The target was a bacterial type II toxin-antitoxin system HicB family antitoxin.

Target sequence: MKYEKFLVVIEKGPKNFCAYSPDLPGVFTTGKTREETERNMLEALQLHVDGMKADGDKIPRPESSALTMMVEVPTKTEAKKRLEKDKVKPNSWPKLSSRALTSR

Starting nanobody, numbered sequentially rather than by an antibody scheme: QVQLVESGGGLAQAGGSLRLSCAASGRTDSIDVMAWFRQPPGKEREFVAAGLWDFGKTYYADSVKGRFTISRDNAKNTVYLQMNSLKPEDTAVYYCAAGTGGAGRVLELYDYWGQGTQVTVSS

In silico complex, binder last:
């Protein structure tokens, strides 16, 4: 049994969720809950891959990755103060740690 | 419930344009996705385009990308399909569909369907 991993992005909307994959453009779904959306997306991915295999198409290699980063959200006053300093020295941004957050 | 009525079909020449409309009425606040499907003569119903307006996303079948545009008029609960650079292969009955609990390219996920509007593209 061979399996392939595709990146899935889930976005929360005002009433529902959607999912899509950067690795397989055009595959998408929605759902009322995150869990429902995940189930619908798995079904949609499986149907798409089954169709590609039946047509003799090569399955794309998954090339996407994701991470989350922590960024300070300053107050309006703090942001303006920091931007004044950056006008004088724009390359003063802190270097990011090599520590990566894993995607789910 | 939701009622969908398509309009704007007809006869076009290859290279021409048509604009389809789908008016939604009833309990439309439960709609998550609006989509267009089509059924060419002697073929199965196939996906054309979908709008996920709450997410700012649109999706298109490869065969129509760059030629068709899906859009929505919030004031009238109307979804449009602007069809440009029409080809004889676009000849089909076009159906509007609405999903309320899940949607996608899979037609079985859509809860409501219109009656369809015929589009015929001549050479």
């Amino acid at each position: 049994m061979k399996y392939e991993k595709f990146l899935v992005v889930i976005e929360k909307g005002p009433k529902n969720f959607c999912a899509y994959s950067p690795d397989l453009p055009g595959v998408f779904t929605t759902g009322k809950t995150r869990e429902e959306t995940e189930r619908n997306m798995l079904e949609a991915l499986q149907l798409h891959v089954d169709g590609m295999k039946a047509d003799g198409d090569k399955i794309p290699r998954p090339e996407s990755s994701a991470l989350t980063m922590m960024v300070e959200v300053p107050t309006k006053t703090e942001a303006k103060k920091r931007l004044e300093k950056d006008k004088v020295k724009p390359n003063s941004w802190p270097k990011l740690s090599s520590r990566a957050l894993t995607s789910r | 419930q939701v009622q969908l009525v398509e309009s704007g079909g007809g006869l076009a020449q290859a290279g021409g344009s048509l604009r389809l409309s789908c008016a939604a009425s009833g309990r439309t606040d439960s709609i998550d996705v609006m989509a267009w499907f089509r059924q060419p003569p002697g073929k199965e119903r196939e996906f054309v385009a979908a709008g996920l307006w709450d997410f700012g996303k649109t999706y298109y079948a490869d065969s129509v990308k760059g030629r068709f545009t899906i859009s929505r008029d919030n004031a009238k609960n109307t979804v449009y399909l602007q069809m440009n650079s029409l080809k004889p292969e676009d000849t089909a009955v076009y159906y509007c569909a609405a999903g309320t609990g899940g949607a996608g390219r899979v037609l079985e996920l859509y809860d409501y369907w219109g009656q369809g509007t015929q589009v015929t593209v001549s050479s």

All structures here were computed, and every verdict on binding is a prediction from a modelled interface, not a measurement.

The first step, L52H/G102D/A103L, gave a far poorer predicted binder, and the starting design remained the baseline. In that design, the binder's Leu52 in CDR2 lay against the target's Cys18, Phe28 and Thr30, while the backbone of Ala103 in CDR3 hydrogen-bonded to the target's Thr29 and Thr30. The binder's Gly102 sat close by. The variant could not be placed reliably, so a polar ring on a largely nonpolar patch and crowding of CDR3 were only possible explanations.

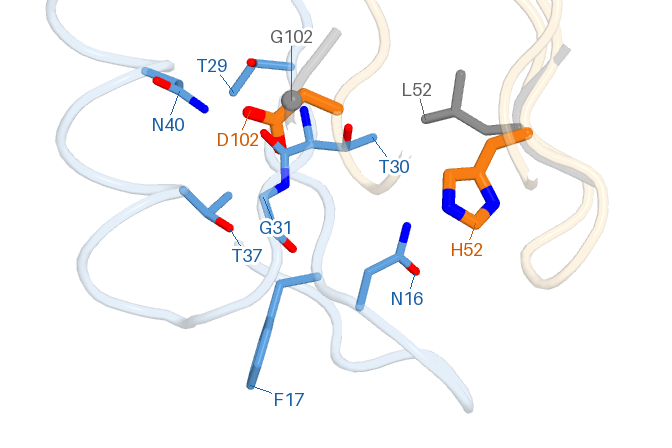
G102D and L52H, laid onto the earlier pose near the target's Asn16, Thr30 and Asn40, with old side chains in gray, new ones in orange and target residues in blue. In every panel, a dashed line is a polar contact in that particular model; the discussion ignores those that don't recur across predictions.

D29F/L109I/Y110L also produced a far poorer predicted binder and was discarded. The binder's Asp29, Leu109 and Tyr110 had only grazed the target's Lys15, Thr29 and Phe28, respectively. The variant had no trustworthy pose, and such faint contacts did not explain the loss.

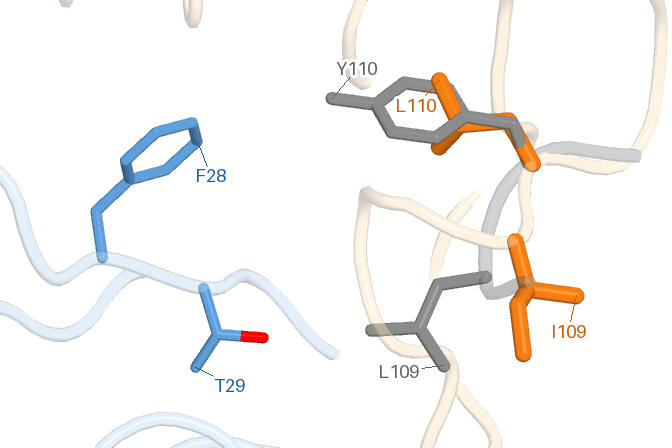
L109I and Y110L, laid onto the earlier pose beside the target's Phe28 and Thr29.

With V33I/D54G, the nanobody became a poorer predicted binder, and the baseline stood. The longer Ile33 in CDR1 reached the target's Phe28, but Gly54 in CDR2 gave up most of the contact Asp54 had made with the target's Pro14. The neighbouring Phe55 also lost the target's Lys12. Loosening this part of CDR2 may have outweighed the added packing.

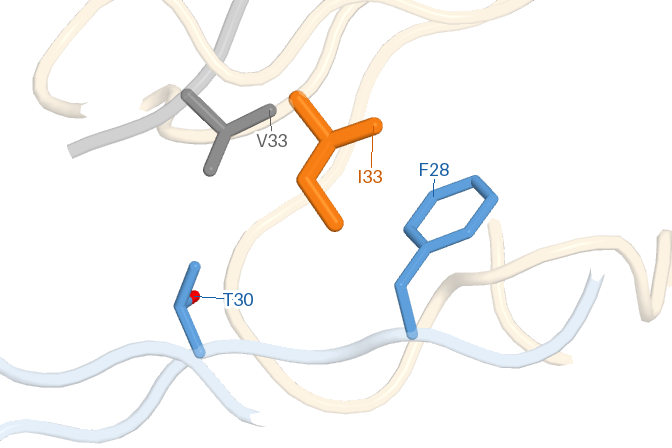
V33I beside the target's Phe28 and Thr30.

D29Y/G101I yielded a better predicted binder and became the baseline. The binder's Tyr29 found no steady partner. In CDR3, however, Gly101 had hardly met the target, whereas Ile101 rested on the target's Asn40 and hydrogen-bonded through its backbone to Thr29 and Thr30. The binder's Gly102 also gained a bond to Thr30, and its Arg105 reached the target's His48. Replacing a flexible glycine may have settled the loop against this strand, although the two substitutions were not tested separately.

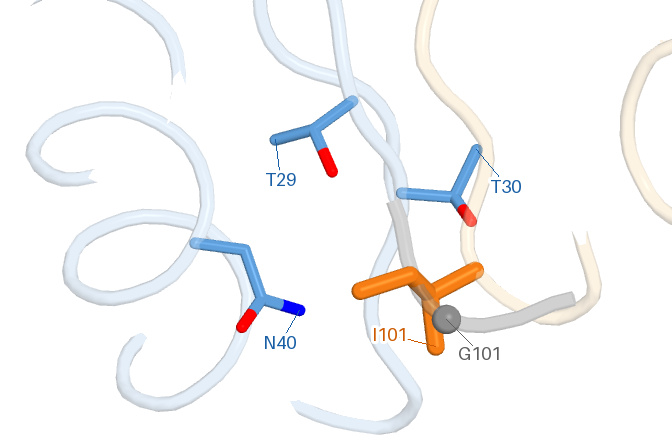
G101I near the target's Thr29, Thr30 and Asn40, with the old binder laid onto the new pose.

The next step, Y59F/I101N/A103S, made a better predicted binder again, and all three substitutions were carried forward. In CDR3, Asn101 exchanged the backbone bonds of isoleucine for hydrogen bonds to the target's Asn16, Thr30 and Gly31. Ser103 bonded to the backbone of the target's Phe28 and lay against Thr29, where alanine had by then made little contact. In CDR2, Phe59 kept the target's Phe28 and traded Gly26 for Tyr20. Small polar groups seemed to suit the exposed strand, and a plain ring the aromatic patch, but the credit could not be divided.

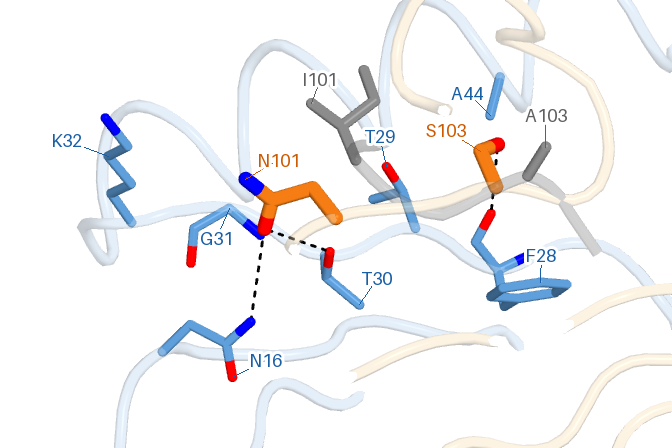
I101N and A103S among the target's Asn16, Phe28, Thr29, Thr30 and Gly31.

A far poorer predicted binder came from F55V/G102W/S103H, which was not kept. The binder's Phe55 had covered the target's Glu11 to Gly13 and Asn16 to Cys18, a surface too broad for valine. Its Gly102 and Ser103 had been bonded to the target's Thr30 and Phe28, probably leaving little room for rings. With no dependable pose for the variant, both explanations remained inferences.

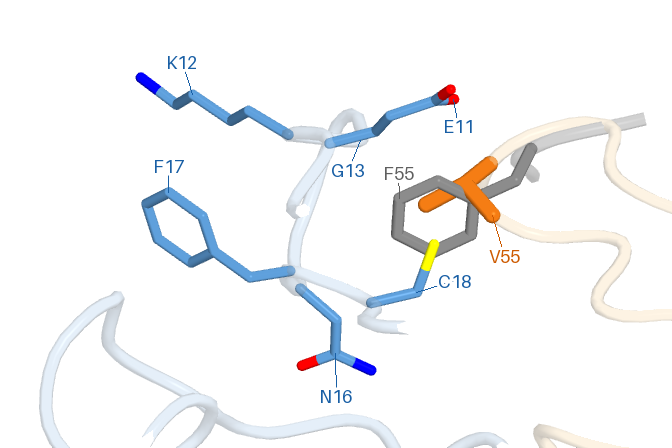
F55V against the target's Glu11 to Gly13 and Asn16 to Cys18.

L52I/K57P/F59Y was likewise a far poorer predicted binder than the baseline, which stayed in place. The binder's Ile52 touched the same target residues as leucine. Pro57, however, lost the salt bridge from lysine to the target's Glu11, along with the packing on Cys18 and Tyr20, and Tyr59 also let go of Tyr20. The missing charge pair was a plausible cause, and proline, which lacks a backbone hydrogen-bond donor, may also have distorted CDR2.

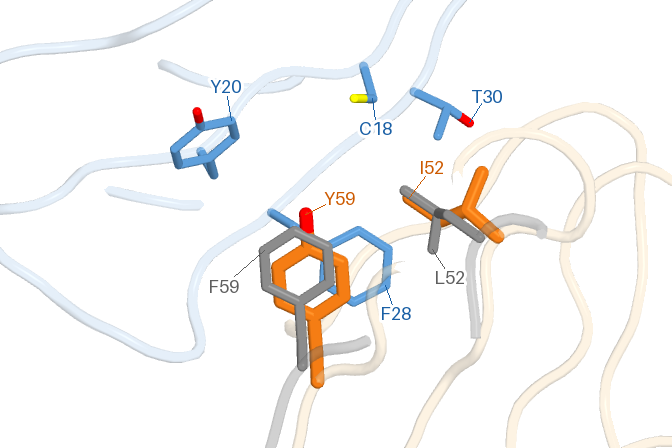
L52I and F59Y near the target's Cys18, Tyr20, Phe28 and Thr30.

Y29D/N101P resulted in a poorer predicted binder and was dropped. The binder's position 29 had little contact in either form. Pro101 merely brushed the target's Asn16, losing the bonds asparagine had made to Asn16, Thr30 and Gly31, and the adjacent Gly102 lost its backbone pairing with Thr30. A rigid residue with no hydrogen to donate appeared ill suited to this polar site.

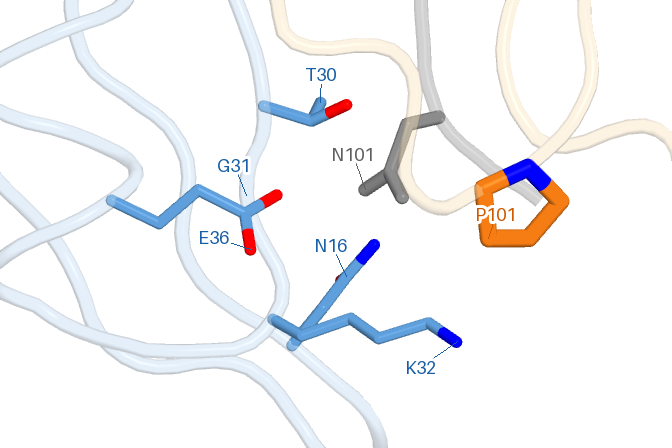
N101P near the target's Asn16, Thr30 and Gly31.

The step L52I/F59L/R105Q left a far poorer predicted binder, so the baseline was unchanged. The binder's Ile52 again kept the partners of leucine, while Leu59 held the target's Phe28 but traded Tyr20 for Gly26. In CDR3, Arg105 had stretched along the target's helix at Ala44, Leu47 and His48, hydrogen-bonding to the histidine. The shorter Gln105 contacted the target's Gly26 instead. Lost reach may have mattered, though a subtler cost of branching at position 52 could not be excluded.

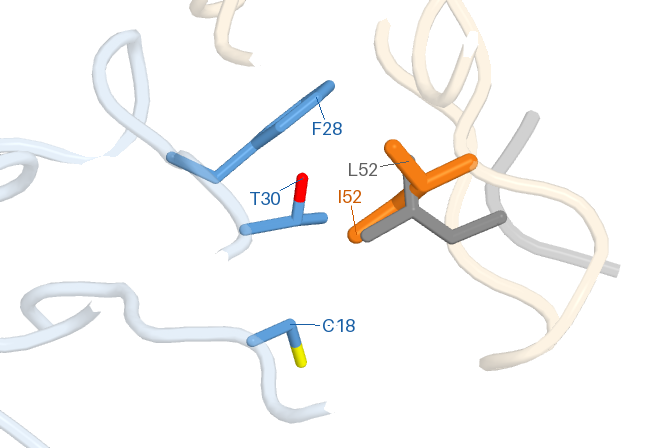
L52I against the target's Cys18, Phe28 and Thr30.

L52D/D54V/G104N was set aside as a far poorer predicted binder. The binder's Asp52 hydrogen-bonded to the target's Asn16 but abandoned Cys18, Phe28 and Thr30. Val54 spread over the target's Pro14 to Asn16, and Asn104 bonded to the backbone of its Gly26 and Phe28. These additions did not rescue the design, possibly because a carboxylate had replaced a central hydrophobic contact.

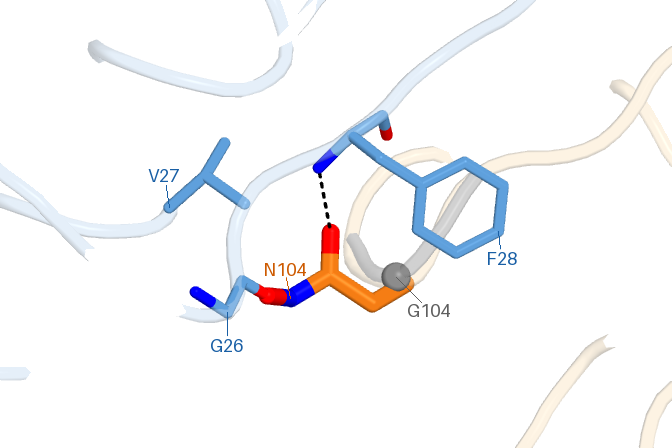
G104N beside the target's Gly26, Val27 and Phe28.

After K57L/F59Y/N101A, the design was a poorer predicted binder, and the baseline held. The binder's Leu57 still packed on the target's Tyr20 but could not pair with Glu11, and Tyr59 retained only the target's Phe28. Ala101 scarcely reached the target's Thr30 and made none of the hydrogen bonds of asparagine. Nonpolar replacements thus removed polar interactions in both CDR2 and CDR3, and either loss could have contributed.

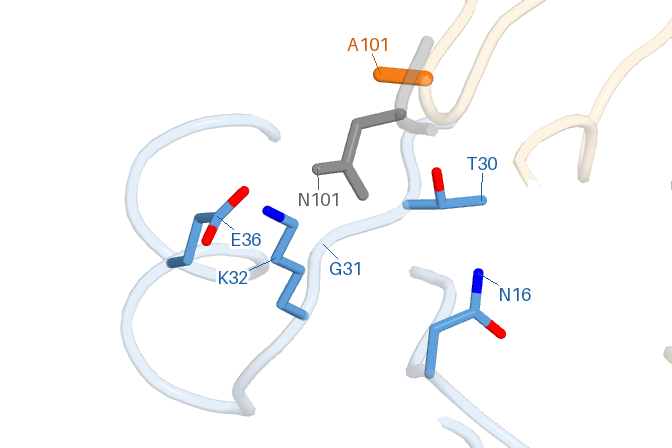
N101A near the target's Asn16, Thr30 and Gly31.

D54L/S103W gave a far poorer predicted binder and was rejected. The binder's Leu54 shifted from the target's Pro14 to Lys15. Trp103 packed on the target's helix at Asn40, Glu43 and Ala44, but gave up the hold serine had on Phe28 and Thr29. As with leucine and histidine earlier, bulk at position 103 accompanied a large decline, suggesting that CDR3 needed to lie close to the strand.

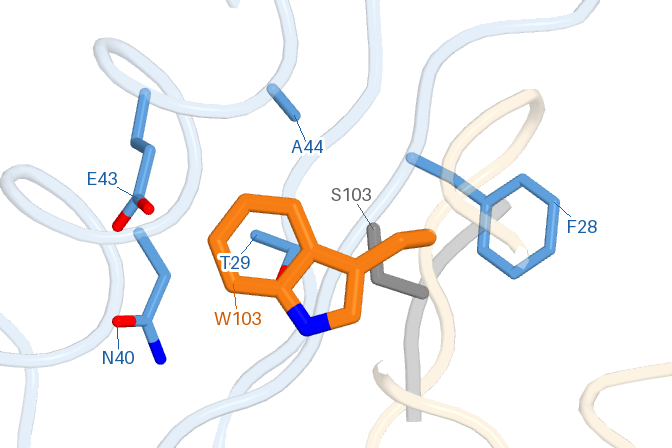
S103W among the target's Phe28, Thr29, Asn40, Glu43 and Ala44.

V33T/V106Q/L109K produced a better predicted binder and took over as the baseline. In CDR3, Leu109 had lain on the target's Asn40, whereas Lys109 formed a salt bridge with Glu43. Gln106 packed on the target's Leu47, where valine had touched Glu43 and Ala44. In CDR1, Thr33 reached the target's Phe28, and Asp32 exchanged its salt bridge with Lys15 for hydrogen bonds to the target's Asn16 and Thr30. The new charge pair on the acidic helix was an attractive explanation, but no variant isolated it.

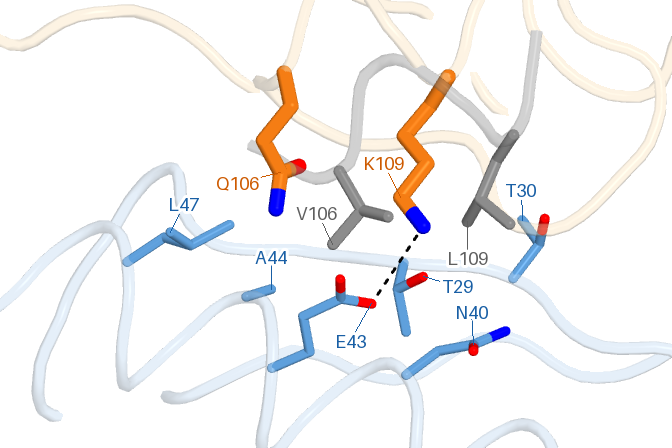
V106Q and L109K beside the target's Asn40, Glu43, Ala44 and Leu47.

Y29Q/D32G proved a poorer predicted binder and went no further. The binder's Gln29, like tyrosine, only skimmed the target's Lys15. Gly32 lost the bonds from aspartate to the target's Asn16 and Thr30. The binder's Asn101 picked up those partners, but Ser103 lost the backbone bonds it now made to the target's Thr29 and Thr30. Asp32 may therefore have helped organize this polar cluster.

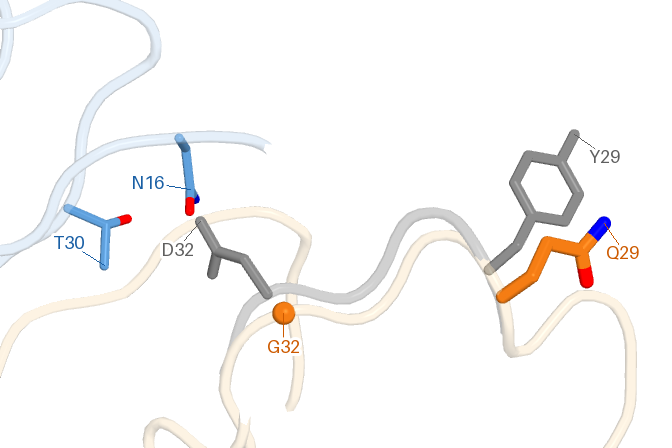
D32G and Y29Q, shown with the target's Asn16 and Thr30.

With K57G/F59Y, the result was again a poorer predicted binder, and the baseline was retained. The binder's Gly57 lost the target's Glu11 and Tyr20, making only glancing contact with the target's C-terminal tail. Tyr59 kept all the partners of phenylalanine and added Arg104 in that tail. This pointed to the missing lysine as the likelier cause, although every replacement of Lys57 had been accompanied by F59Y.

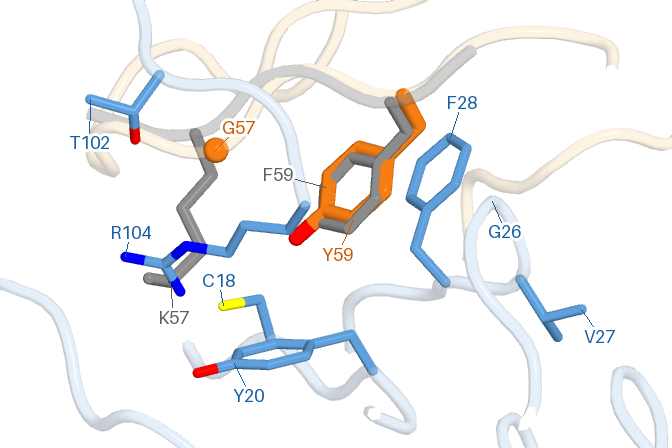
F59Y and K57G near the target's Tyr20, Gly26, Phe28 and Arg104.

I31V/F55Y was an essentially equivalent predicted binder and did not displace the baseline. The binder's position 31 stayed at the fringe, by the target's Lys15. Tyr55 covered much the same surface as phenylalanine and added hydrogen bonds to the target's Gly13 and Asn16 to Cys18, mostly to backbone atoms. The cost of stripping water from the hydroxyl may have offset those bonds.

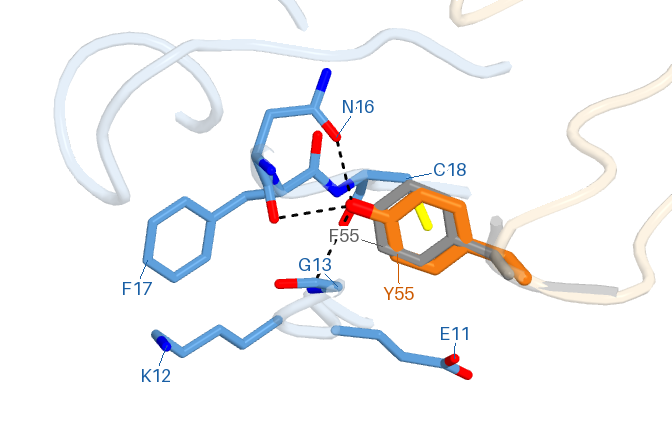
F55Y against the target's Glu11 to Gly13 and Asn16 to Cys18.

I31T/F59G made a far poorer predicted binder and was not adopted. The binder's Ile31 had offered little contact to lose. Phe59, by contrast, had covered the target's Tyr20, Gly26 and Phe28, and glycine left that patch nearly bare. The binder's Asp32 and Thr33 also lost the target's Thr30 and Phe28, respectively. Removal of the ring was the most likely cause.

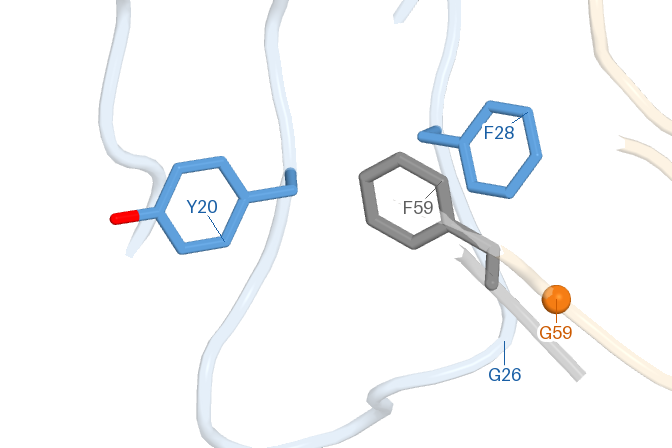
F59G beside the target's Tyr20, Gly26 and Phe28.

The best design overall combined D29Y/V33T/Y59F/G101N/A103S/V106Q/L109K. It was a far better predicted binder than the starting nanobody, with a moderately confident modelled interface.

Its sequence: QVQLVESGGGLAQAGGSLRLSCAASGRTYSIDTMAWFRQPPGKEREFVAAGLWDFGKTFYADSVKGRFTISRDNAKNTVYLQMNSLKPEDTAVYYCAAGTNGSGRQLEKYDYWGQGTQVTVSS

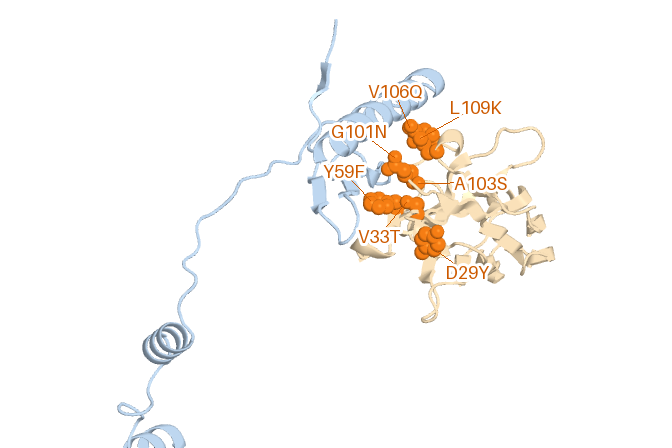
The whole final complex, with the target in pale blue, the binder in pale orange and side chains that differ from the start as orange spheres.

Taken together, the predictions favored a hydrophobic cover over the target's Cys18, Tyr20 and Phe28, supplied by the binder's Leu52 and Phe59 with support from Thr33, Phe47 and Ala50. They also favored an aromatic ring, phenylalanine or tyrosine, at binder position 55, spanning the target's turn between Glu11 and Cys18.

Along the target's Thr29 and Thr30, they favored close backbone hydrogen bonding by the binder's small Gly102 and Ser103. Polar side chains suited the neighbouring sites: the binder's Asp32 bonded to the target's Asn16 and Thr30, and its Asn101, in the final model, to Glu36. Complementary charges surrounded this core, with the binder's Lys57, Lys109 and Asp54 pairing with the target's Glu11, Glu43 and Lys15, respectively. The binder's long Arg105 and Gln106 reached the target's Gly26 to Phe28 and Leu47.

Because substitutions always came in groups, these preferences were inferred from patterns. The predictions argued against bulk at binder positions 102 and 103, proline or alanine at 101, small residues at 55 or 59, and replacement of Asp32, Leu52, Asp54, Lys57 or Arg105. New contacts counted for little when established packing, backbone bonds or charge pairs were lost alongside them.